Mutational analysis of an antibody Fv against a Brevibacterium MerR family transcriptional regulator

Target sequence: MHIYLADRRYFVKRTGGKLLEEFFAVVGASRGRTFSISVVAEMTGMGVQTLRQYESRGLVAPSRTNGGTRRYNRGDIARLRRVRELVDMGANLASIGIILDLQDENDSLRYELRRTQ

Starting Fv: VH: DVQLQESGPSLVKPSQTLSLTCSVTGDSFGFGQLSWIRKFPGNRLEYMGYVNIKGNTYYNPSLKSRISITRDTSKNQYYLDLNSVTTEDTATYYCANIDEGYWGQGTLVTVSA VL: DIVLTQSPATLSVTPGNSVSLSCRASQSVENELHWYQQKSHESPRLLIKFASTLVSGIPSRFSGSGSGTDFTLSINSVETEDFGMYFCQQDYRQPSTFGGGTKLEIK

This is the structural model for those sequences.
Amino acid sequence: MHIYLADRRYFVKRTGGKLLEEFFAVVGASRGRTFSISVVAEMTGMGVQTLRQYESRGLVAPSRTNGGTRRYNRGDIARLRRVRELVDMGANLASIGIILDLQDENDSLRYELRRTQ
Amino acid sequence: DVQLQESGPSLVKPSQTLSLTCSVTGDSFGFGQLSWIRKFPGNRLEYMGYVNIKGNTYYNPSLKSRISITRDTSKNQYYLDLNSVTTEDTATYYCANIDEGYWGQGTLVTVSA
Amino acid sequence: DIVLTQSPATLSVTPGNSVSLSCRASQSVENELHWYQQKSHESPRLLIKFASTLVSGIPSRFSGSGSGTDFTLSINSVETEDFGMYFCQQDYRQPSTFGGGTKLEIK
Repeated sequence: MHIYLADRRYFVKRTGGKLLEEFFAVVGASRGRTFSISVVAEMTGMGVQTLRQYESRGLVAPSRTNGGTRRYNRGDIARLRRVRELVDMGANLASIGIILDLQDENDSLRYELRRTQ
Repeated sequence: DVQLQESGPSLVKPSQTLSLTCSVTGDSFGFGQLSWIRKFPGNRLEYMGYVNIKGNTYYNPSLKSRISITRDTSKNQYYLDLNSVTTEDTATYYCANIDEGYWGQGTLVTVSA
Repeated sequence: DIVLTQSPATLSVTPGNSVSLSCRASQSVENELHWYQQKSHESPRLLIKFASTLVSGIPSRFSGSGSGTDFTLSINSVETEDFGMYFCQQDYRQPSTFGGGTKLEIK
């Protein structure tokens, strides 16, 4: 999937949520694939500086290639989607880390509860 | 406001382990990576490594297996251990969140017989 | 490792004049190039991040430009408080590395 063109700044702004959902769907289908920070930034519209801010805040932890550059896998992209949803709801970055951890714990507890029934 | 403060011995003998503590105070909610950087005589800076909020670490290959960076979340403290030091490890040591621009004041560690 | 070469090593300037400091990377770091100031007996102070983004609280006489391998820090109308060491840093490729520094001193 390639997102481009000068007139797209207007179009992406108007339909950015739709383009983001299409990216997450493609990533969900791309088992085992990893993406560079530049590709993730282009596809999500999150900017490289924003992705680095999320990493510095511990919200995402991409791996590195043998050459030392950042790589994002399916799990990282799924986590970026969750971060974006919380930002869109008005959560600040400090709170998002706590919310994500609580959501993960809740999901784990619900999974264990269903297994015991 | 966030404040970082390095502490530890200012003099270490060769072959010993250099151990430093970084204490973080103030509003550090969501504090991501804590890095250690050192500045040698002659103004050369070396990135040593980090530990993040998830406990994952990175170590500069130049330090090989001599380095360990750990944390104690209950005390909001971070630790640097550098094994088997030599006089070439004499430097000012900083803890920092580089991306947010928070740096400690630095602590000079001299390695000398 | 990516080597960052700063030039000149020392730059003498009369307050009020403008200067430019160079940082050249041995391979592309895209825009992941950051600039620090360090005065005597102080910690490094972040001035510019991502090649050209001025950090909040830093005077507007500081600016950064470049991408890839060639980067410039500019100081318009140097003030006496600006003298000290300047370092560039890349965080594009591990390990993160620093330049050797440029000393800005009074002429």

The site on the regulator centred on a helix bearing Gln49, Arg52, Ser56 and Arg57, together with a strand-and-loop segment from Arg64 to Arg70. All structures and binding effects were computed, not measured. Fv residues carry the prefix H: (heavy) or L: (light) and are numbered sequentially along each chain; unprefixed residues belong to the target. Each trial was built on and compared with the current lead, initially the starting Fv, and mutations were carried forward only where stated.

(1) L:T53I replaced a threonine hydrogen-bonded to Gln49, and L:Q94Y a glutamine that lay against Arg64 and shared a backbone hydrogen bond with Gly68. The predicted classification was affinity-reducing. The variant could not be placed reliably, so the loss of a hydroxyl and crowding near Arg64 remained only possible causes.

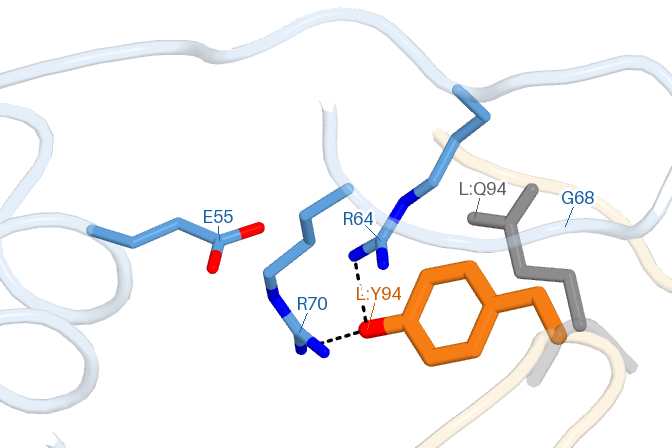
L:Q94Y with Glu55, Arg64, Gly68 and Arg70, showing the old side chain in gray, the new in orange and target residues in blue. Here and below, any dashes link polar atoms that lie close in one sampled model; the text follows the consensus of the predictions, so the two can differ.

(2) L:D91T removed a carboxylate paired with Arg52, while L:R93Q altered a side chain that ran along Gly67 to Thr69 and hydrogen-bonded to the Gly67 backbone. Our model suggested that the pair hindered recognition. No dependable complex emerged, but losing an acid beside Arg52 was a plausible cost.

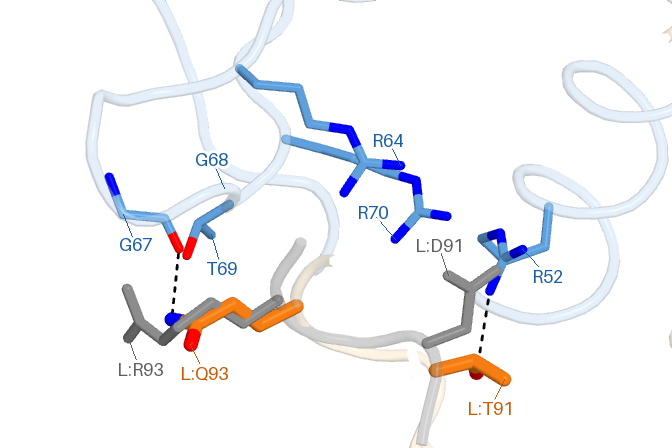
L:R93Q and L:D91T with Arg52, Arg64 and Gly67 to Arg70.

(3) H:F29Y added a hydroxyl to a ring resting on Ala94 and Ile98, and L:E32I replaced a glutamate salt-bridged to Arg52 and Arg70. Per the model, recognition was probably much impaired. The binding geometry was uncertain, though isoleucine could not have offset the charge of either arginine.

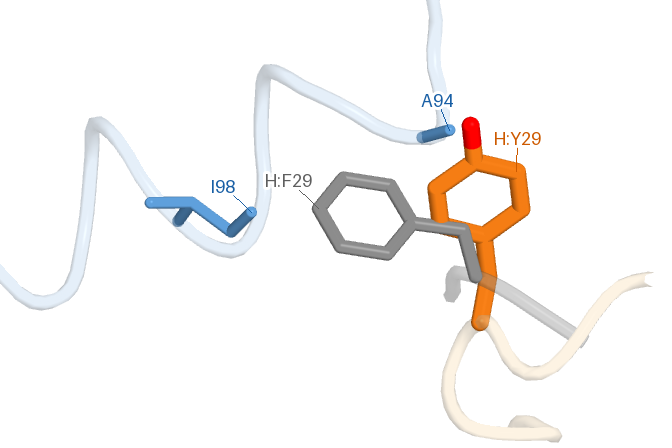
H:F29Y with Ala94 and Ile98, the variant superimposed on the earlier design's pose.

(4) H:E100D shortened the acid paired with Arg57, and L:F50W enlarged a ring lying against Gln49 and Arg52. The predicted hold on the target became far looser, and the new contacts could not be assigned. Both mutations preserved chemical class, which suggested that reach or size mattered at one position or both.

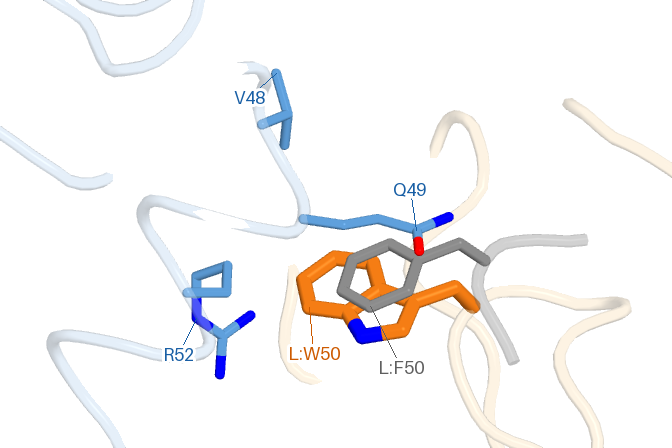
L:F50W with Val48, Gln49 and Arg52.

(5) H:D99E lengthened an acid that paired with Arg52 and touched Ser56, while L:R93L replaced the arginine along Gly67 to Thr69. The mutant was computed to be strongly affinity-reducing. It yielded no trustworthy pose; glutamate may have crowded the helix, or leucine may have suited the polar backbone poorly.

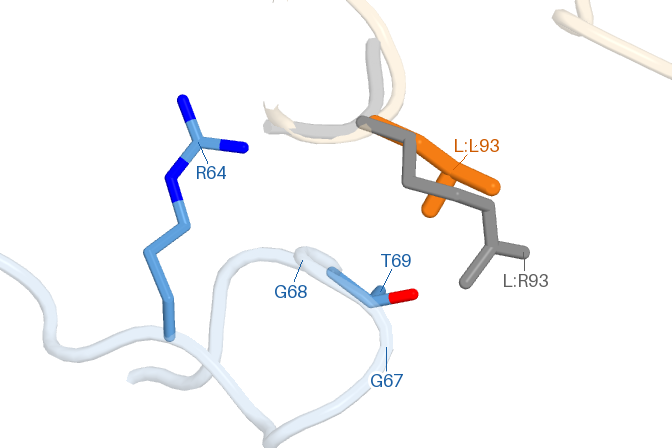
L:R93L with Arg64, Gly67, Gly68 and Thr69.

(6) H:G30K added a side chain where glycine had grazed Arg57, and H:N56Q lengthened a residue without stable target contact. Our model suggested enhanced recognition, and the variant became the current lead. H:Lys30 and H:Gln56 only brushed Arg57 and Ala61, respectively. H:Glu100 gained a hydrogen bond to Ser56, while H:Lys54 lost its salt bridge to Asp101. The direct contacts did not explain the gain, which may have reflected loop adjustment.

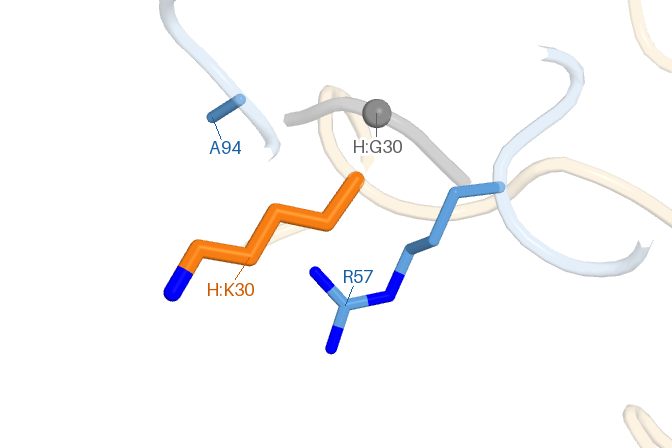
H:G30K with Arg57 and Ala94.

(7) H:G32M replaced a glycine whose backbone hydrogen-bonded to that of Ser56, and L:Y92M a tyrosine resting on Thr69. Per the model, the pair probably impaired recognition. Both methionines made only glancing contact, although H:Phe31 now met Ile98. The flexible side chains apparently did not make up for the lost backbone bond and ring packing.

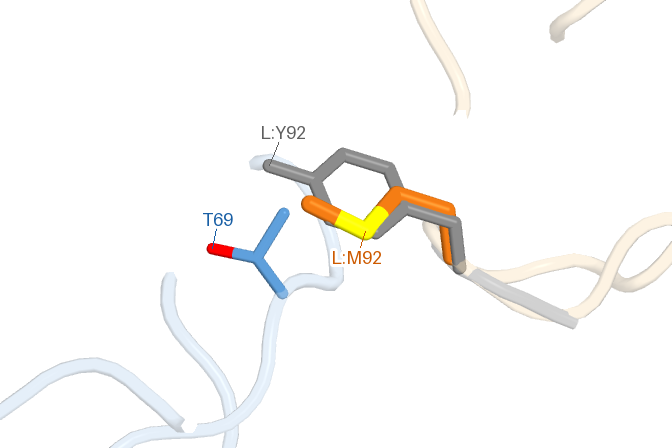
L:Y92M with Thr69.

(8) H:I53T changed an isoleucine contacting Gly58, and L:F50A removed the ring against Gln49 and Arg52. The modelled hold was far looser than that of the current lead. No reliable pose was obtained, but both mutations removed nonpolar surface, making lost packing a likely cause.

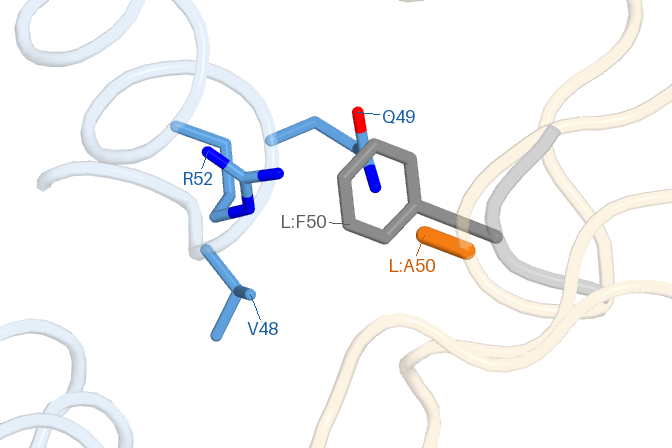
L:F50A with Val48, Gln49 and Arg52.

(9) H:K54R replaced a lysine then lacking a steady partner, and L:Q94A truncated the glutamine against Arg64 and Gly68. The predicted classification was roughly affinity-neutral, and the lead was unchanged. H:Arg54 paired with Asp101 but approached Arg79, so attraction and repulsion may have cancelled. L:Ala94 kept the packing and the backbone bond to Gly68, suggesting that the glutamine amide was dispensable.

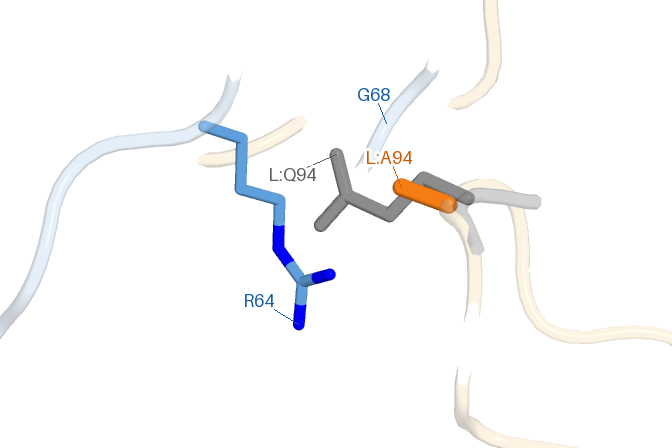
L:Q94A with Arg64 and Gly68.

(10) L:K49T changed a framework lysine that grazed Gln49, and L:F50L the neighbouring ring on Gln49 and Arg52. Our model suggested that these mutations hindered recognition. L:Thr49 made no lasting contact, while L:Leu50 met Val48 and Gln49 but not Arg52. An aromatic face may have suited the arginine better than a branched chain did.

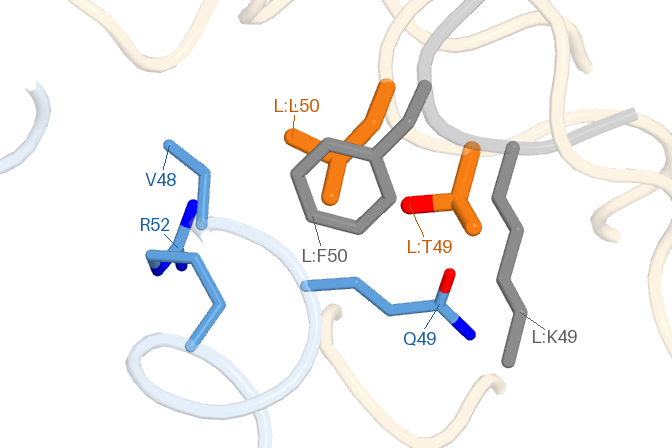
L:F50L and L:K49T with Val48, Gln49 and Arg52.

(11) L:E32D shortened the acid bridging Arg52 and Arg70, and L:Q94A again trimmed the glutamine beside Arg64 and Gly68. Per the model, recognition probably stayed about the same, and neither mutation was kept. The salt bridges and the Gly68 backbone bond survived, although L:Tyr92 and L:Arg93 lost their packing against Thr69. Charge appeared to matter more than length at L:32.

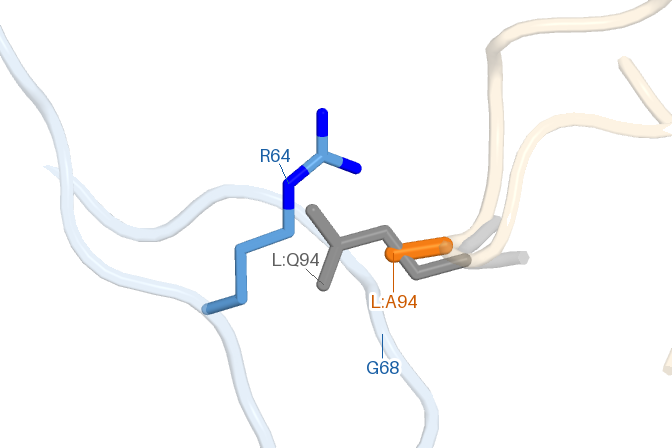
L:Q94A beside Arg64 and Gly68.

(12) H:D99T removed the acid that paired with Arg52 and touched Ser56, and L:R93A truncated the arginine along Gly67 to Thr69. The predicted hold became tighter, and both mutations entered the current lead. H:Thr99 still touched Ser56, L:Ala93 met Gly68, and L:Glu32 gained packing against Val48 and Arg52, although H:Gly32 and H:Glu100 lost hydrogen bonds to Ser56. The light-chain acids may have sufficed for Arg52, and removing a positive charge near Arg64 and Arg70 may have helped.

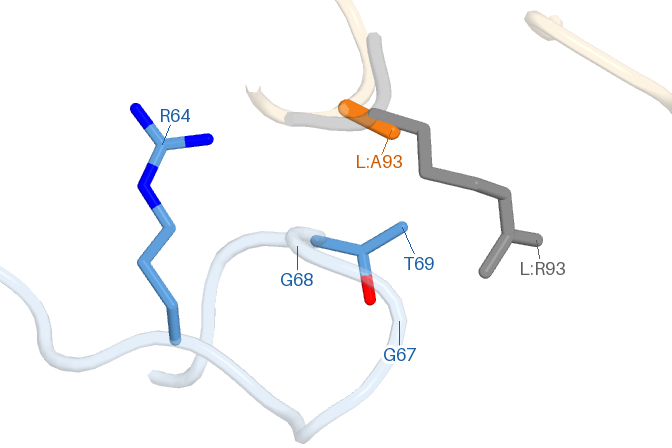
L:R93A with Arg64, Gly67, Gly68 and Thr69.

(13) H:F29P replaced a residue that touched Ala94 and hydrogen-bonded through its backbone to Arg57, while H:G32R enlarged a glycine skirting Ser56 and Arg57. The prediction was strongly affinity-reducing. The pose shifted, H:Pro29 lost steady contact, and H:Arg32 lay against the like-charged Arg57. Repulsion and proline's restricted backbone were both plausible causes.

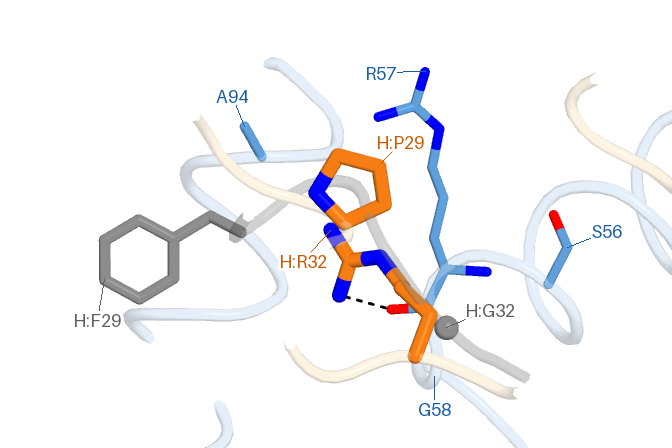
H:G32R and H:F29P with Ser56, Arg57, Gly58 and Ala94, the old binder superimposed on the new pose.

(14) H:G32D placed an acid at the glycine near Ser56 and Arg57, and L:D91S removed one paired with Arg52. Our model suggested poorer recognition. H:Asp32 formed a salt bridge with Arg57, while L:Ser91 kept only a backbone bond to Arg70. H:Lys54 gained a hydrogen bond to Gly58, but H:Phe29 left Ala94 and L:Thr53 lost its bond to Gln49. The new ion pair apparently did not repay these losses.

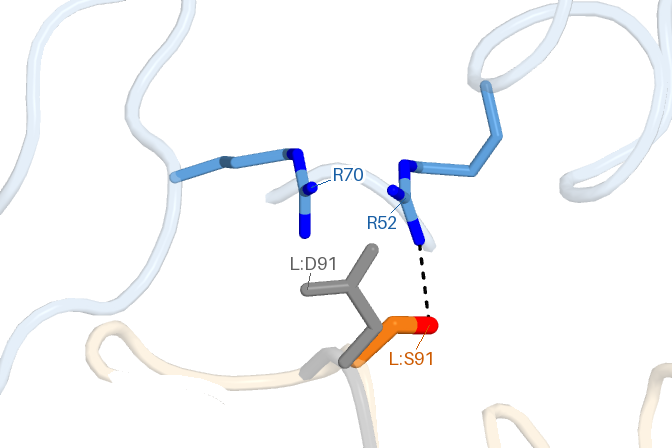
L:D91S with Arg52 and Arg70.

(15) H:F29D exchanged the ring on Ala94 for an acid, and H:N52H replaced an asparagine that scarcely reached Ser56. Per the model, the pair probably enhanced recognition, and it was carried forward. H:Asp29 retained the Ala94 contact and the backbone bond to Arg57, while H:His52 hydrogen-bonded to the Glu55 backbone and lay against Gly58. H:Lys30 settled against Arg57, and hydrogen bonds formed from H:Asn97 to Ser56 and from H:Thr99 to Arg52. A closer fit along the helix was the likely benefit, though neither mutation was tested alone.

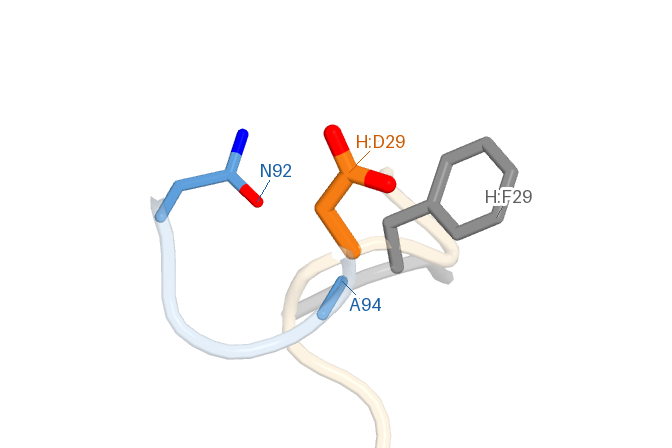
H:F29D with Asn92 and Ala94.

(16) H:Q33M replaced a glutamine held against Ser56 by packing and a backbone bond, and L:A93T an alanine in marginal contact with Gly67 to Thr69. The computed hold became far looser. H:Met33 kept those contacts and added Glu55, and L:Thr93 hydrogen-bonded to the Gly67 and Gly68 backbone. Despite further gains elsewhere, H:Asp29 and H:Ile53 lost interactions with Arg57, and H:Asn97 its bond to Ser56. These losses may have outweighed the additions.

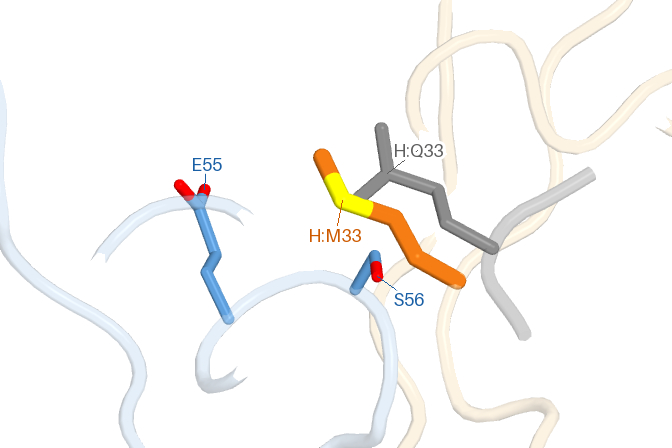
H:Q33M with Glu55 and Ser56.

(17) H:F31L changed a ring that grazed Arg57, and L:E30R reversed the charge of a residue hydrogen-bonded to Ser38. The predicted classification was strongly affinity-reducing. The complex could not be modelled with confidence; the arginine-rich site may have repelled the added charge, or the phenylalanine may have supported its own loop.

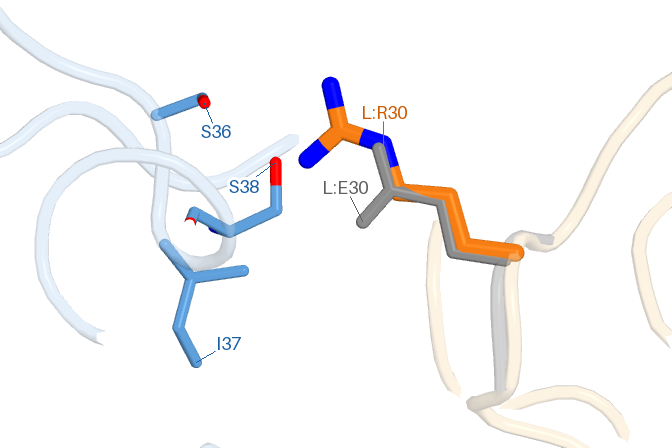
L:E30R with Ser36, Ile37 and Ser38, the variant superimposed on the earlier design's pose.

(18) H:K30N replaced the lysine lying against Arg57, and L:D91S again removed an acid paired with Arg52. Our model suggested that recognition was greatly hindered. H:Asn30 touched and hydrogen-bonded to Arg57, but L:Ser91 retained only its backbone bond to Arg70, and H:Asp29 and H:Ile53 lost their packing. Every variant lacking L:Asp91 had fared worse, which implicated its salt bridge without isolating it.

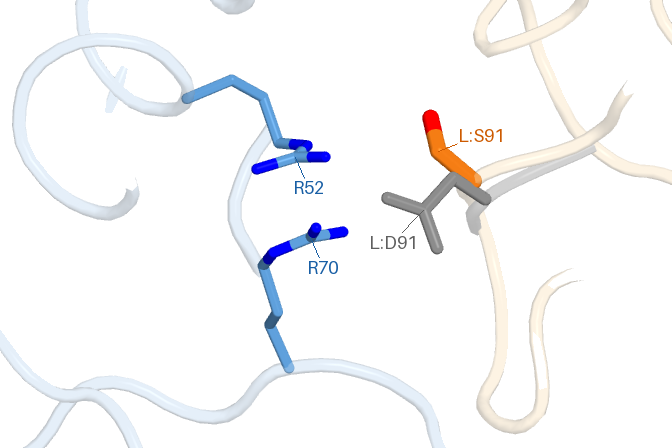
L:D91S beside Arg52 and Arg70.

The best design was that of trial 15, carrying H:F29D, H:G30K, H:N52H, H:N56Q, H:D99T and L:R93A. Its predicted binding was far better than that of the starting Fv, and its interface was modelled with confidence.

Final Fv: VH: DVQLQESGPSLVKPSQTLSLTCSVTGDSDKFGQLSWIRKFPGNRLEYMGYVHIKGQTYYNPSLKSRISITRDTSKNQYYLDLNSVTTEDTATYYCANITEGYWGQGTLVTVSA VL: DIVLTQSPATLSVTPGNSVSLSCRASQSVENELHWYQQKSHESPRLLIKFASTLVSGIPSRFSGSGSGTDFTLSINSVETEDFGMYFCQQDYAQPSTFGGGTKLEIK

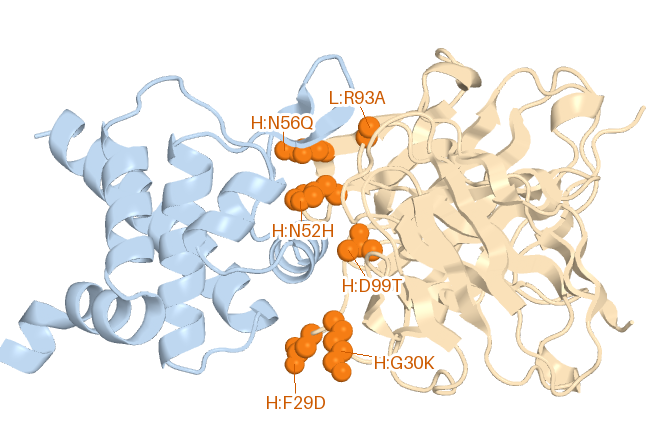
The final complex, with the target in pale blue, the Fv in pale orange and side chains that differ from the start as orange spheres.

Overall, the predictions favored a binder that met Arg52 and Arg70 with light-chain acids: aspartate at L:91 and glutamate or aspartate at L:32. Around these, they favored phenylalanine at L:50 against Val48, Gln49 and Arg52, with hydrogen-bonding side chains at L:30 and L:53 for Ser38 and Gln49. Along Arg64 to Thr69, the preferred residues were tyrosine at L:92, alanine at L:93, and glutamine or alanine at L:94, which bonded through its backbone.

On the heavy chain, the predictions favored a close, largely polar fit to Glu55 through Gly58. This came from H:Gln33, H:His52, H:Asn97 and the small H:Thr99, with H:Asp29, H:Lys30, H:Ile53 and the salt-bridging H:Glu100 surrounding Arg57. They disfavored removing the light-chain acids, resizing L:Phe50, replacing H:Gly32 or placing arginine at L:30, even where new contacts appeared. Because all mutations came in pairs, each single-position preference remained an inference.